The target is the phage XkdN-like protein from Peptostreptococcus.

Target sequence: MSLIDNLMKIDAGLVKKNEGTLKMKLKRIGQVMEFKCVEVDSERATQLDEDALNMSMSGSIEVSTFDTKIKMILLGCKDLRDEGLQTHFGCQTPKDLIKKLMTKEEIGKLADFISELGGLAENTEDELEEIKN

Starting binder sequence: SKEMKEKLNAALEVVNEFIEEAEKTGKYDRFQAQILTRYFMRLYREYKKYGKTEEDKEDLEIIKESIRKLEELLD

Computed backbone of the complex, before any changes:
């Protein structure tokens, strides 16, 4: 049975991106929130990595990293792009909304969660083992 | 190629500063380490596929060493 034969049996509508929910207590709100997230596709993730490196060359690694975390969150957690939430909290941009609701540590945890949904799936243990040896 | 070398030189400047600070202070941003690792894994694949010269082979070893150092931080 060929790979083609096996794949033809799969309903195309069942092929989905990796998803996950992060439950995290937001210190400024005092409540546990659920962040429904989806992986960032590899082309977008690659562009983010390249942009982050370019910004690090011309500025601070810390500033570049923070900006990249925000971008990852906005790509992977669409609820935080909601304009109604921005209006409700008096924010002009999704970035301002995230900075208002979340501490630096919480932003980092959410960005890590979204990054791991997609980024780790592209690395193979075989390549890393070859490199280590 | 000239483009591969330019990308490597830029990435090395960033990763060397990152690793040096991490070793000096014992602290580092895990998210940034993951970004650098993914970027260097892509450089590794590009150099394996298209690298022809002895200089390219030397650069490939530098890439591998950078990945090893980053993986040590992430462990």
């Amino acid at each position: 049975m060929s790979l083609i034969d096996n794949l033809m049996k799969i309903d195309a509508g069942l092929v989905k991106k990796n998803e996950g929910t992060l439950k995290m207590k937001l210190k400024r709100i005092g409540q546990v929130m659920e962040f429904k997230c989806v992986e960032v596709d590899s082309e977008r993730a690659t562009q983010l990595d390249e942009d982050a490196l370019n910004m690090s060359m011309s500025g601070s690694i810390e500033v570049s990293t923070f900006d990249t975390k925000i971008k990852m969150i906005l790509l992977g957690c669409k609820d935080l792009r909601d304009e109604g939430l921005q209006t409700h909290f008096g924010c002009q941009t999704p970035k301002d909304l995230i900075k208002k609701l979340m501490t630096k540590e919480e932003i980092g945890k959410l960005a890590d969660f979204i990054s791991e949904l997609g980024g780790l799936a592209e690395n193979t243990e075989d390549e890393l083992e070859e490199i280590k040896n | 190629s000239k483009e591969m070398k330019e990308k490597l030189n830029a990435a090395l400047e960033v990763v060397n500063e990152f690793i040096e600070e991490a070793e000096k202070t014992g602290k580092y941003d895990r998210f940034q380490a993951q970004i650098l690792t993914r970027y260097f894994m892509r450089l590794y694949r590009e150099y394996k596929k298209y690298g022809k010269t002895e200089e390219d082979k030397e650069d490939l070893e530098i890439i591998k060493e950078s990945i090893r150092k980053l993986e040590e931080l992430l462990d």

All structures and binding effects described here are predicted by computation, and none has been measured.

## Variant 1

Q: Is the binder with Q32D and R42K predicted to gain or lose affinity relative to the incumbent, the best design so far?

A: Likely neither, so the starting design remains the incumbent. In the binder's second helix, D32 keeps the glutamine's contact with target I61 and hydrogen bond to T65, and adds a salt bridge to K69. K42 leaves target T46 and D49 to pair with E50. Both charges find partners, but binder I35 loses some packing, which may offset any gain.

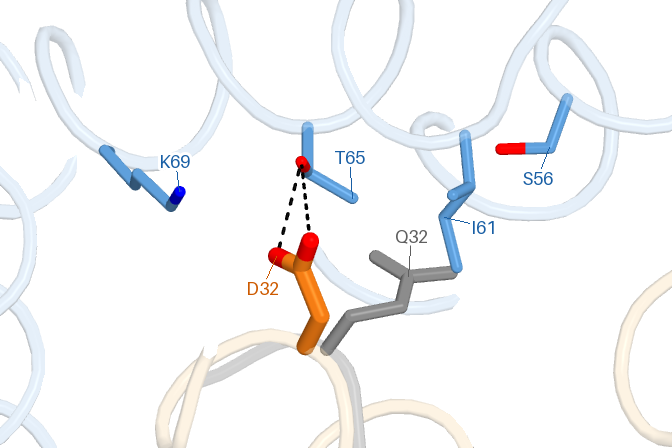
Q32D is shown near target S56, I61, T65 and K69, with the old side chain gray, the new one orange and target residues blue. Throughout, dashed lines are the polar contacts of just the one model drawn; the text goes by what most predictions agree on, which may be fewer bonds.

## Variant 2

Q: If we make E17R and I35Q, do we lose predicted affinity?

A: No, it holds about level, and the incumbent stays. In the first helix, E17 has no lasting target contact, whereas R17 reaches I61 and hydrogen-bonds to the backbone of S56. In the second, Q35 gives up the isoleucine's packing against target A52 and T68 but hydrogen-bonds to D49. The new contacts may compensate for the lost packing.

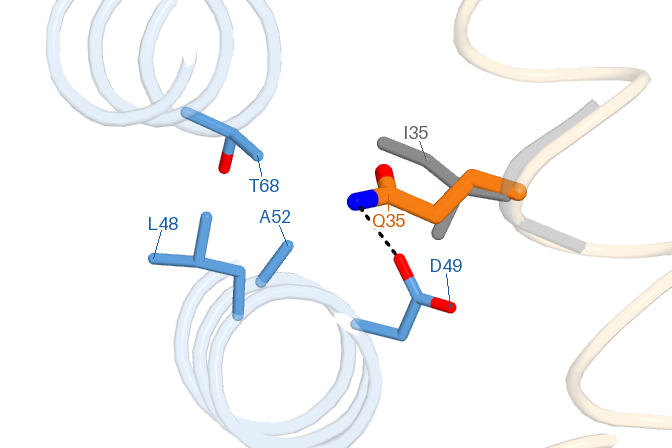
I35Q is shown with target L48, D49, A52 and T68.

## Variant 3

Q: Would F31A, R38G and R45L together be expected to mature affinity?

A: No, they erode predicted affinity and are discarded. The variant has no reliably modelled binding position. In the incumbent's second helix, F31 lies against target T68, K69, M72, A111 and S115, while R38 and R45 form salt bridges with D49 and E127. Losing a broad aromatic contact along with these charges plausibly explains the decline, though no single replacement can be blamed.

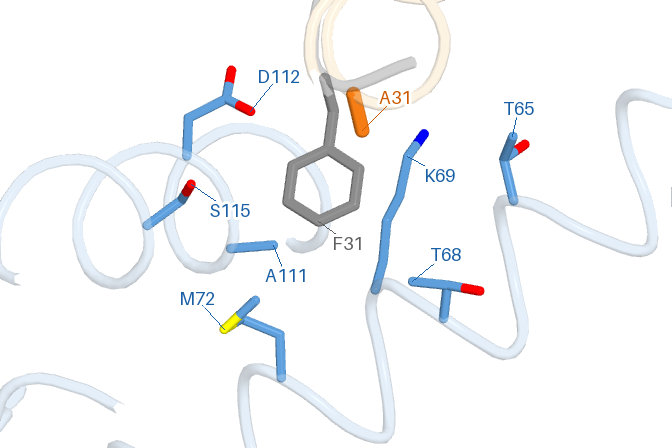
F31A is shown among target T65, T68, K69, M72, A111, D112 and S115.

## Variant 4

Q: Is the Y39L variant predicted to bind the target more tightly than the incumbent?

A: No, predicted binding is essentially unchanged, and the incumbent stands. Y39, in the second helix, rests against target E50 and L53, while the smaller leucine only grazes L53. Binder A10 and V14 also lose some packing, and Q34 gains a hydrogen bond to target S115. The aromatic ring appears dispensable.

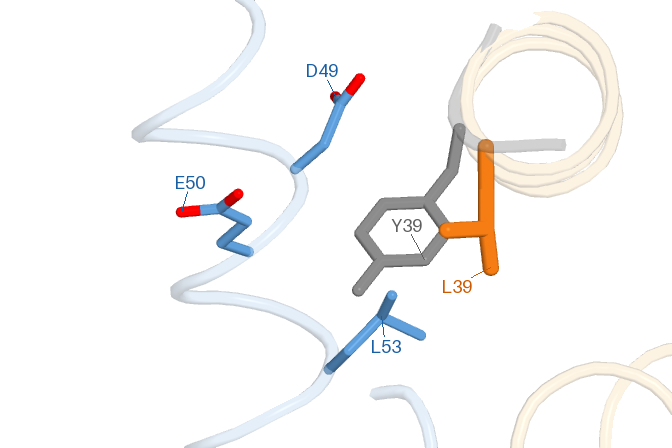
Y39L is shown with target D49, E50 and L53.

## Variant 5

Q: Does D29E give this binder better computed affinity than the incumbent has?

A: No, it is about equal, so D29 stays. Either acid, placed in the loop before the second helix, forms a salt bridge with target K69. The flexible lysine can probably accommodate both lengths.

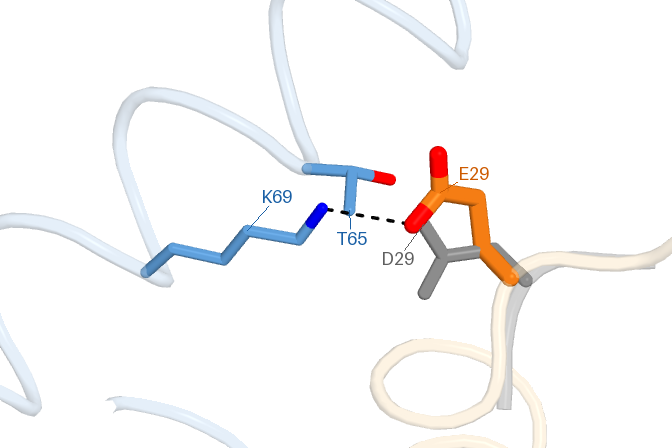
D29E is shown with target T65 and K69.

## Variant 6

Q: In the model, does the variant with E17M and Q34R bind more tightly than the incumbent?

A: Yes, it is predicted to bind more tightly and becomes the incumbent. M17 settles against target I61, which the glutamate did not steadily reach. Q34, in the second helix, only brushes target D112, S115 and E116, whereas R34 forms salt bridges with E116 and E122. Binder T37 and R38 also engage E122. A nonpolar residue by isoleucine and a positive one among acids both make chemical sense, but their shares cannot be separated.

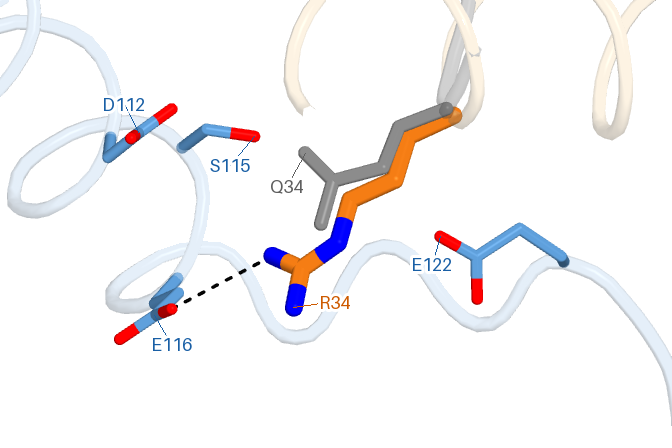
Q34R is shown with target D112, S115, E116 and E122.

## Variant 7

Q: Is the variant with V14A and D29T likely to gain or lose affinity?

A: It is predicted to lose a great deal, and both replacements are dropped. No dependable bound arrangement emerges. V14, in the first helix, nestles among target L53, S56, M57 and I61, a largely nonpolar patch that alanine would fill poorly. Threonine lacks the charge that pairs D29 with target K69. Either loss, or both, could be responsible.

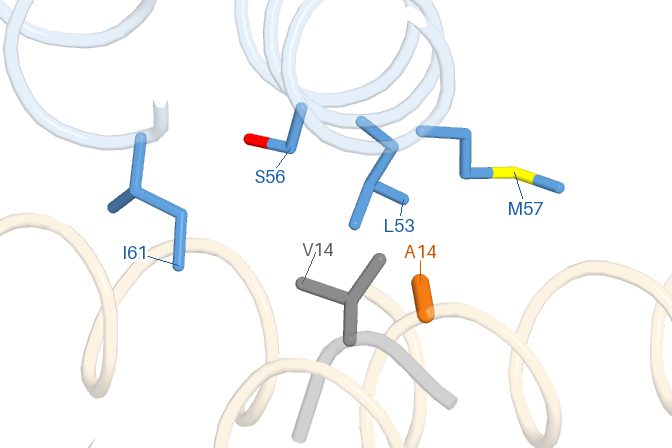
V14A is shown with target L53, S56, M57 and I61.

## Variant 8

Q: If we make R38D and Y44R, does predicted affinity fall?

A: No, it is roughly kept, and so is the incumbent. R38 forms salt bridges with target D49 and E122, whereas D38 puts a negative charge beside D49. Further along the second helix, R44 retains neither the tyrosine's hydrogen bond to target E130 nor its contact with I131. The binder shifts, making new contacts with target I61 and T65, but these do not clearly explain why such losses are tolerated.

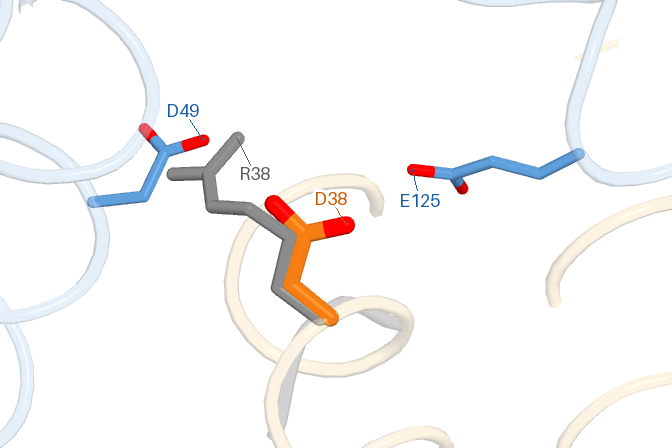
R38D is shown with target D49 and E125, the old binder overlaid on the new pose.

## Variant 9

Q: Would Y44L count as affinity-maturing in the predictions?

A: No, predicted affinity stays flat, and Y44 is retained. Leucine preserves the nonpolar contact with target I131 but cannot hydrogen-bond to E130. Binder R34 and R38 also lose their salt bridges to target E122. Together with the previous variant, this suggests that position 44 is forgiving.

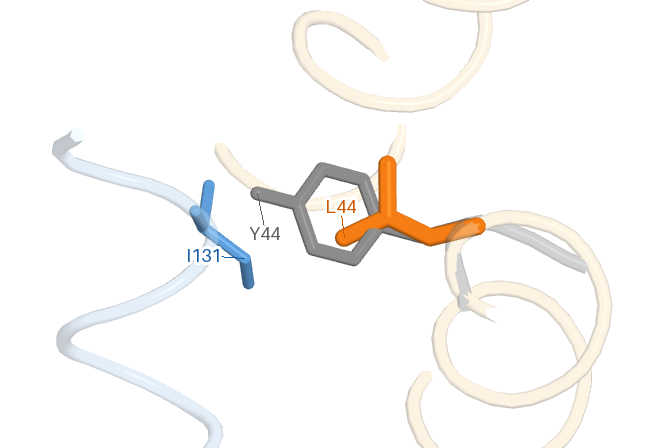
Y44L is shown with target I131, the old binder overlaid on the new pose.

## Variant 10

Q: With T37H and R45H, is the binder expected to hold the target more tightly than the incumbent does?

A: No, predicted binding is much the same, and neither replacement is adopted. In the second helix, T37 lies against target E122, while H37 only skims N123. H45 keeps the arginine's hydrogen bond to the E122 backbone and exchanges its salt bridge to E127 for a hydrogen bond and packing. A polar partner may be enough for that acid.

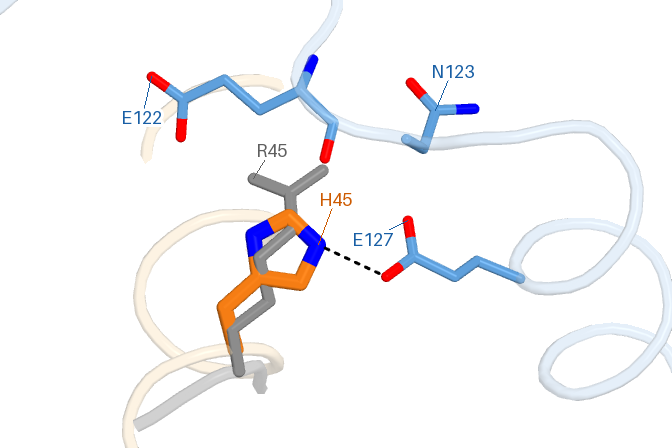
R45H is shown with target E122, N123 and E127.

## Variant 11

Q: Do A10K and E71L give better predicted affinity than the incumbent has?

A: Yes, predicted affinity is better, and this is the new incumbent. In the first helix, K10 keeps the alanine's contact with target M57, and its longer chain also reaches and hydrogen-bonds to N54. In the third helix, L71 loses the glutamate's hydrogen bond to target N123 and only lightly meets L120, L128 and K132. Binder R30 and R34 gain salt bridges to target D112. Removing an acid near an acidic target surface might help, but neither replacement is tested alone.

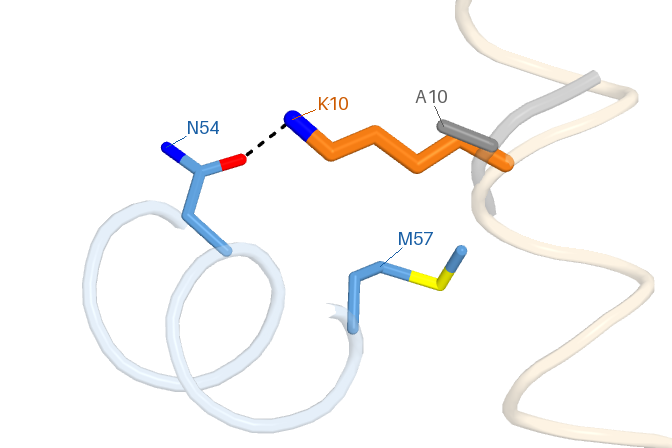
A10K is shown with target N54 and M57.

## Variant 12

Q: Is the A11I variant modelled to bind more tightly than the incumbent?

A: Yes, it is predicted to bind more tightly and takes over as incumbent. A11, in the first helix, scarcely reaches target L53, whereas isoleucine presses against both L53 and I61. Binder V14 also gains contact with I61, and K10 moves toward target M55 and I61, losing its hydrogen bond to N54. This replacement earns the credit alone, probably by covering the nonpolar patch more fully.

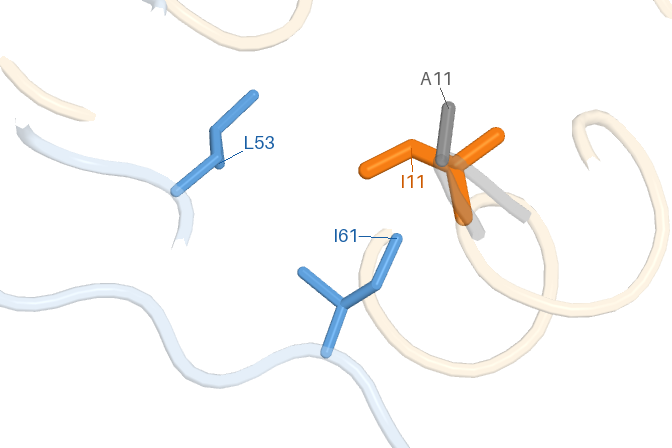
A11I is shown with target L53 and I61.

## Variant 13

Q: Is the variant with N16D and Y39L likely to gain or lose affinity?

A: Likely neither; predicted affinity holds and the incumbent is unchanged. Position 16, in the first helix, makes no lasting target contact with either side chain. L39 keeps the tyrosine's contact with target L53 and adds D49. Binder K7 gains a salt bridge to target E50, while K10 and I11 leave I61, so gains and losses may cancel.

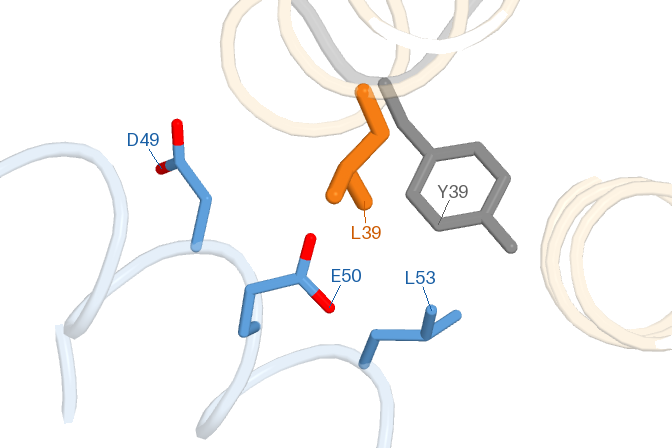
Y39L is shown beside target D49, E50 and L53.

## Variant 14

Q: If we make K7H, V15E and Y39L, do we lose predicted affinity?

A: No, we gain a large amount in the prediction, and all three replacements enter the incumbent. In the first helix, H7 hydrogen-bonds to target E50, where the incumbent's lysine has no steady partner. Neither V15 nor E15 makes lasting target contact. L39 again meets target D49 and L53, and binder K10 shifts onto L53 and M57. Since Y39L brought no gain earlier, K7H, V15E or the combination is the likelier cause. The contacts do not explain the size of the effect.

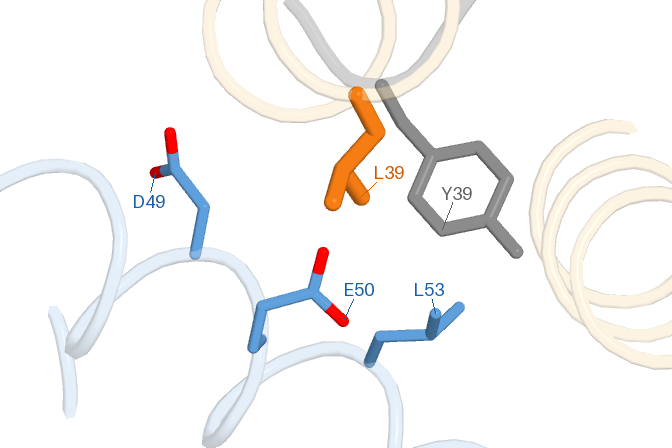
Y39L is shown alongside target D49, E50 and L53.

## Variant 15

Q: Would R68M be expected to mature affinity?

A: No, predicted affinity stays flat, and R68 remains. This third-helix arginine lies against target I131 and K132 and hydrogen-bonds to the I131 backbone. Methionine keeps only the packing with I131, which suggests that the hydrogen bond near the target's chain end adds little.

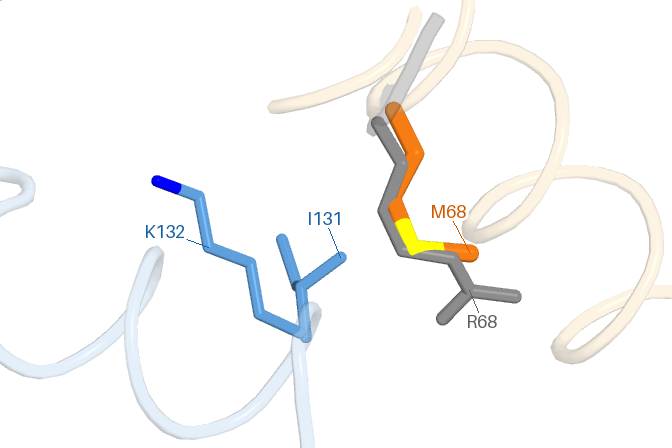
R68M is shown with target I131 and K132.

## Variant 16

Q: Is the variant with R30V and K64Y predicted to bind more tightly than the incumbent?

A: No, predicted binding is far weaker, and the incumbent stays. Early in the second helix, V30 loses the arginine's salt bridge to target D112. In the third, Y64 contacts target L128 and K132 in place of the lysine's I131. The binder shifts, with H7 losing target E50 and K10 losing L53 and M57. The missing charge, the bulky ring or both may displace it.

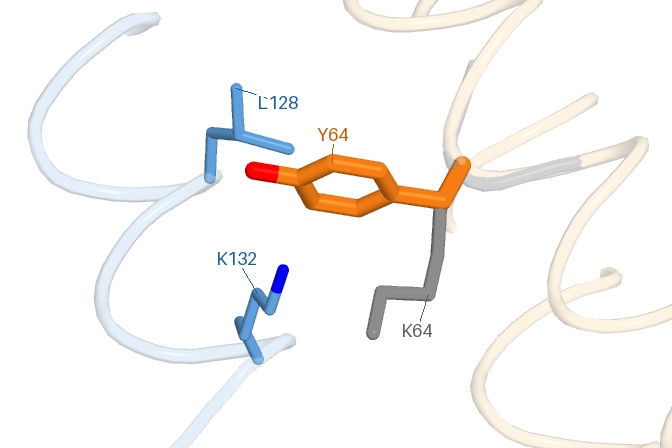
K64Y is shown with target L128 and K132, the old binder overlaid on the new pose.

## The resulting design

The best design overall is variant 14, which carries K7H, A10K, A11I, V15E, E17M, Q34R, Y39L and E71L. Its interface is modelled with confidence, and it is predicted to bind far better than the starting design.

Final binder sequence: SKEMKEHLNKILEVENMFIEEAEKTGKYDRFQARILTRLFMRLYREYKKYGKTEEDKEDLEIIKESIRKLLELLD

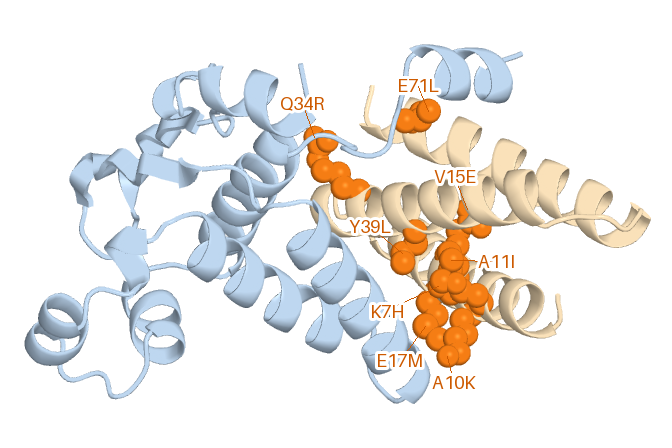
The final complex is shown with the target pale blue, the binder pale orange and side chains that differ from the start as orange spheres.

## What this target wants

The predictions favor nonpolar coverage of target L53, M57 and I61 by binder I11, V14, M17 and the hydrocarbon stretch of K10. Isoleucine at 11 has the clearest individual support. The favored designs also keep aromatic F31 against target T68, K69 and M72, with an acid at binder position 29 for K69.

Around the target's acids, the predictions favor positive or hydrogen-bonding side chains. Binder R30 and R34 serve D112 and E116, R38 and R42 serve D49, R45 serves E127, and H7 serves E50. Not all appear essential, since variants altering 38, 42 or 45 can hold their predicted affinity. Binder positions 39, 44 and 68 each accept a nonpolar aliphatic side chain.

The predictions disfavor stripping F31 together with R38 and R45, shrinking V14 while neutralizing D29, and removing the charge at 30 while adding a ring at 64. Each warning applies to the combination, because none of those replacements is tested alone.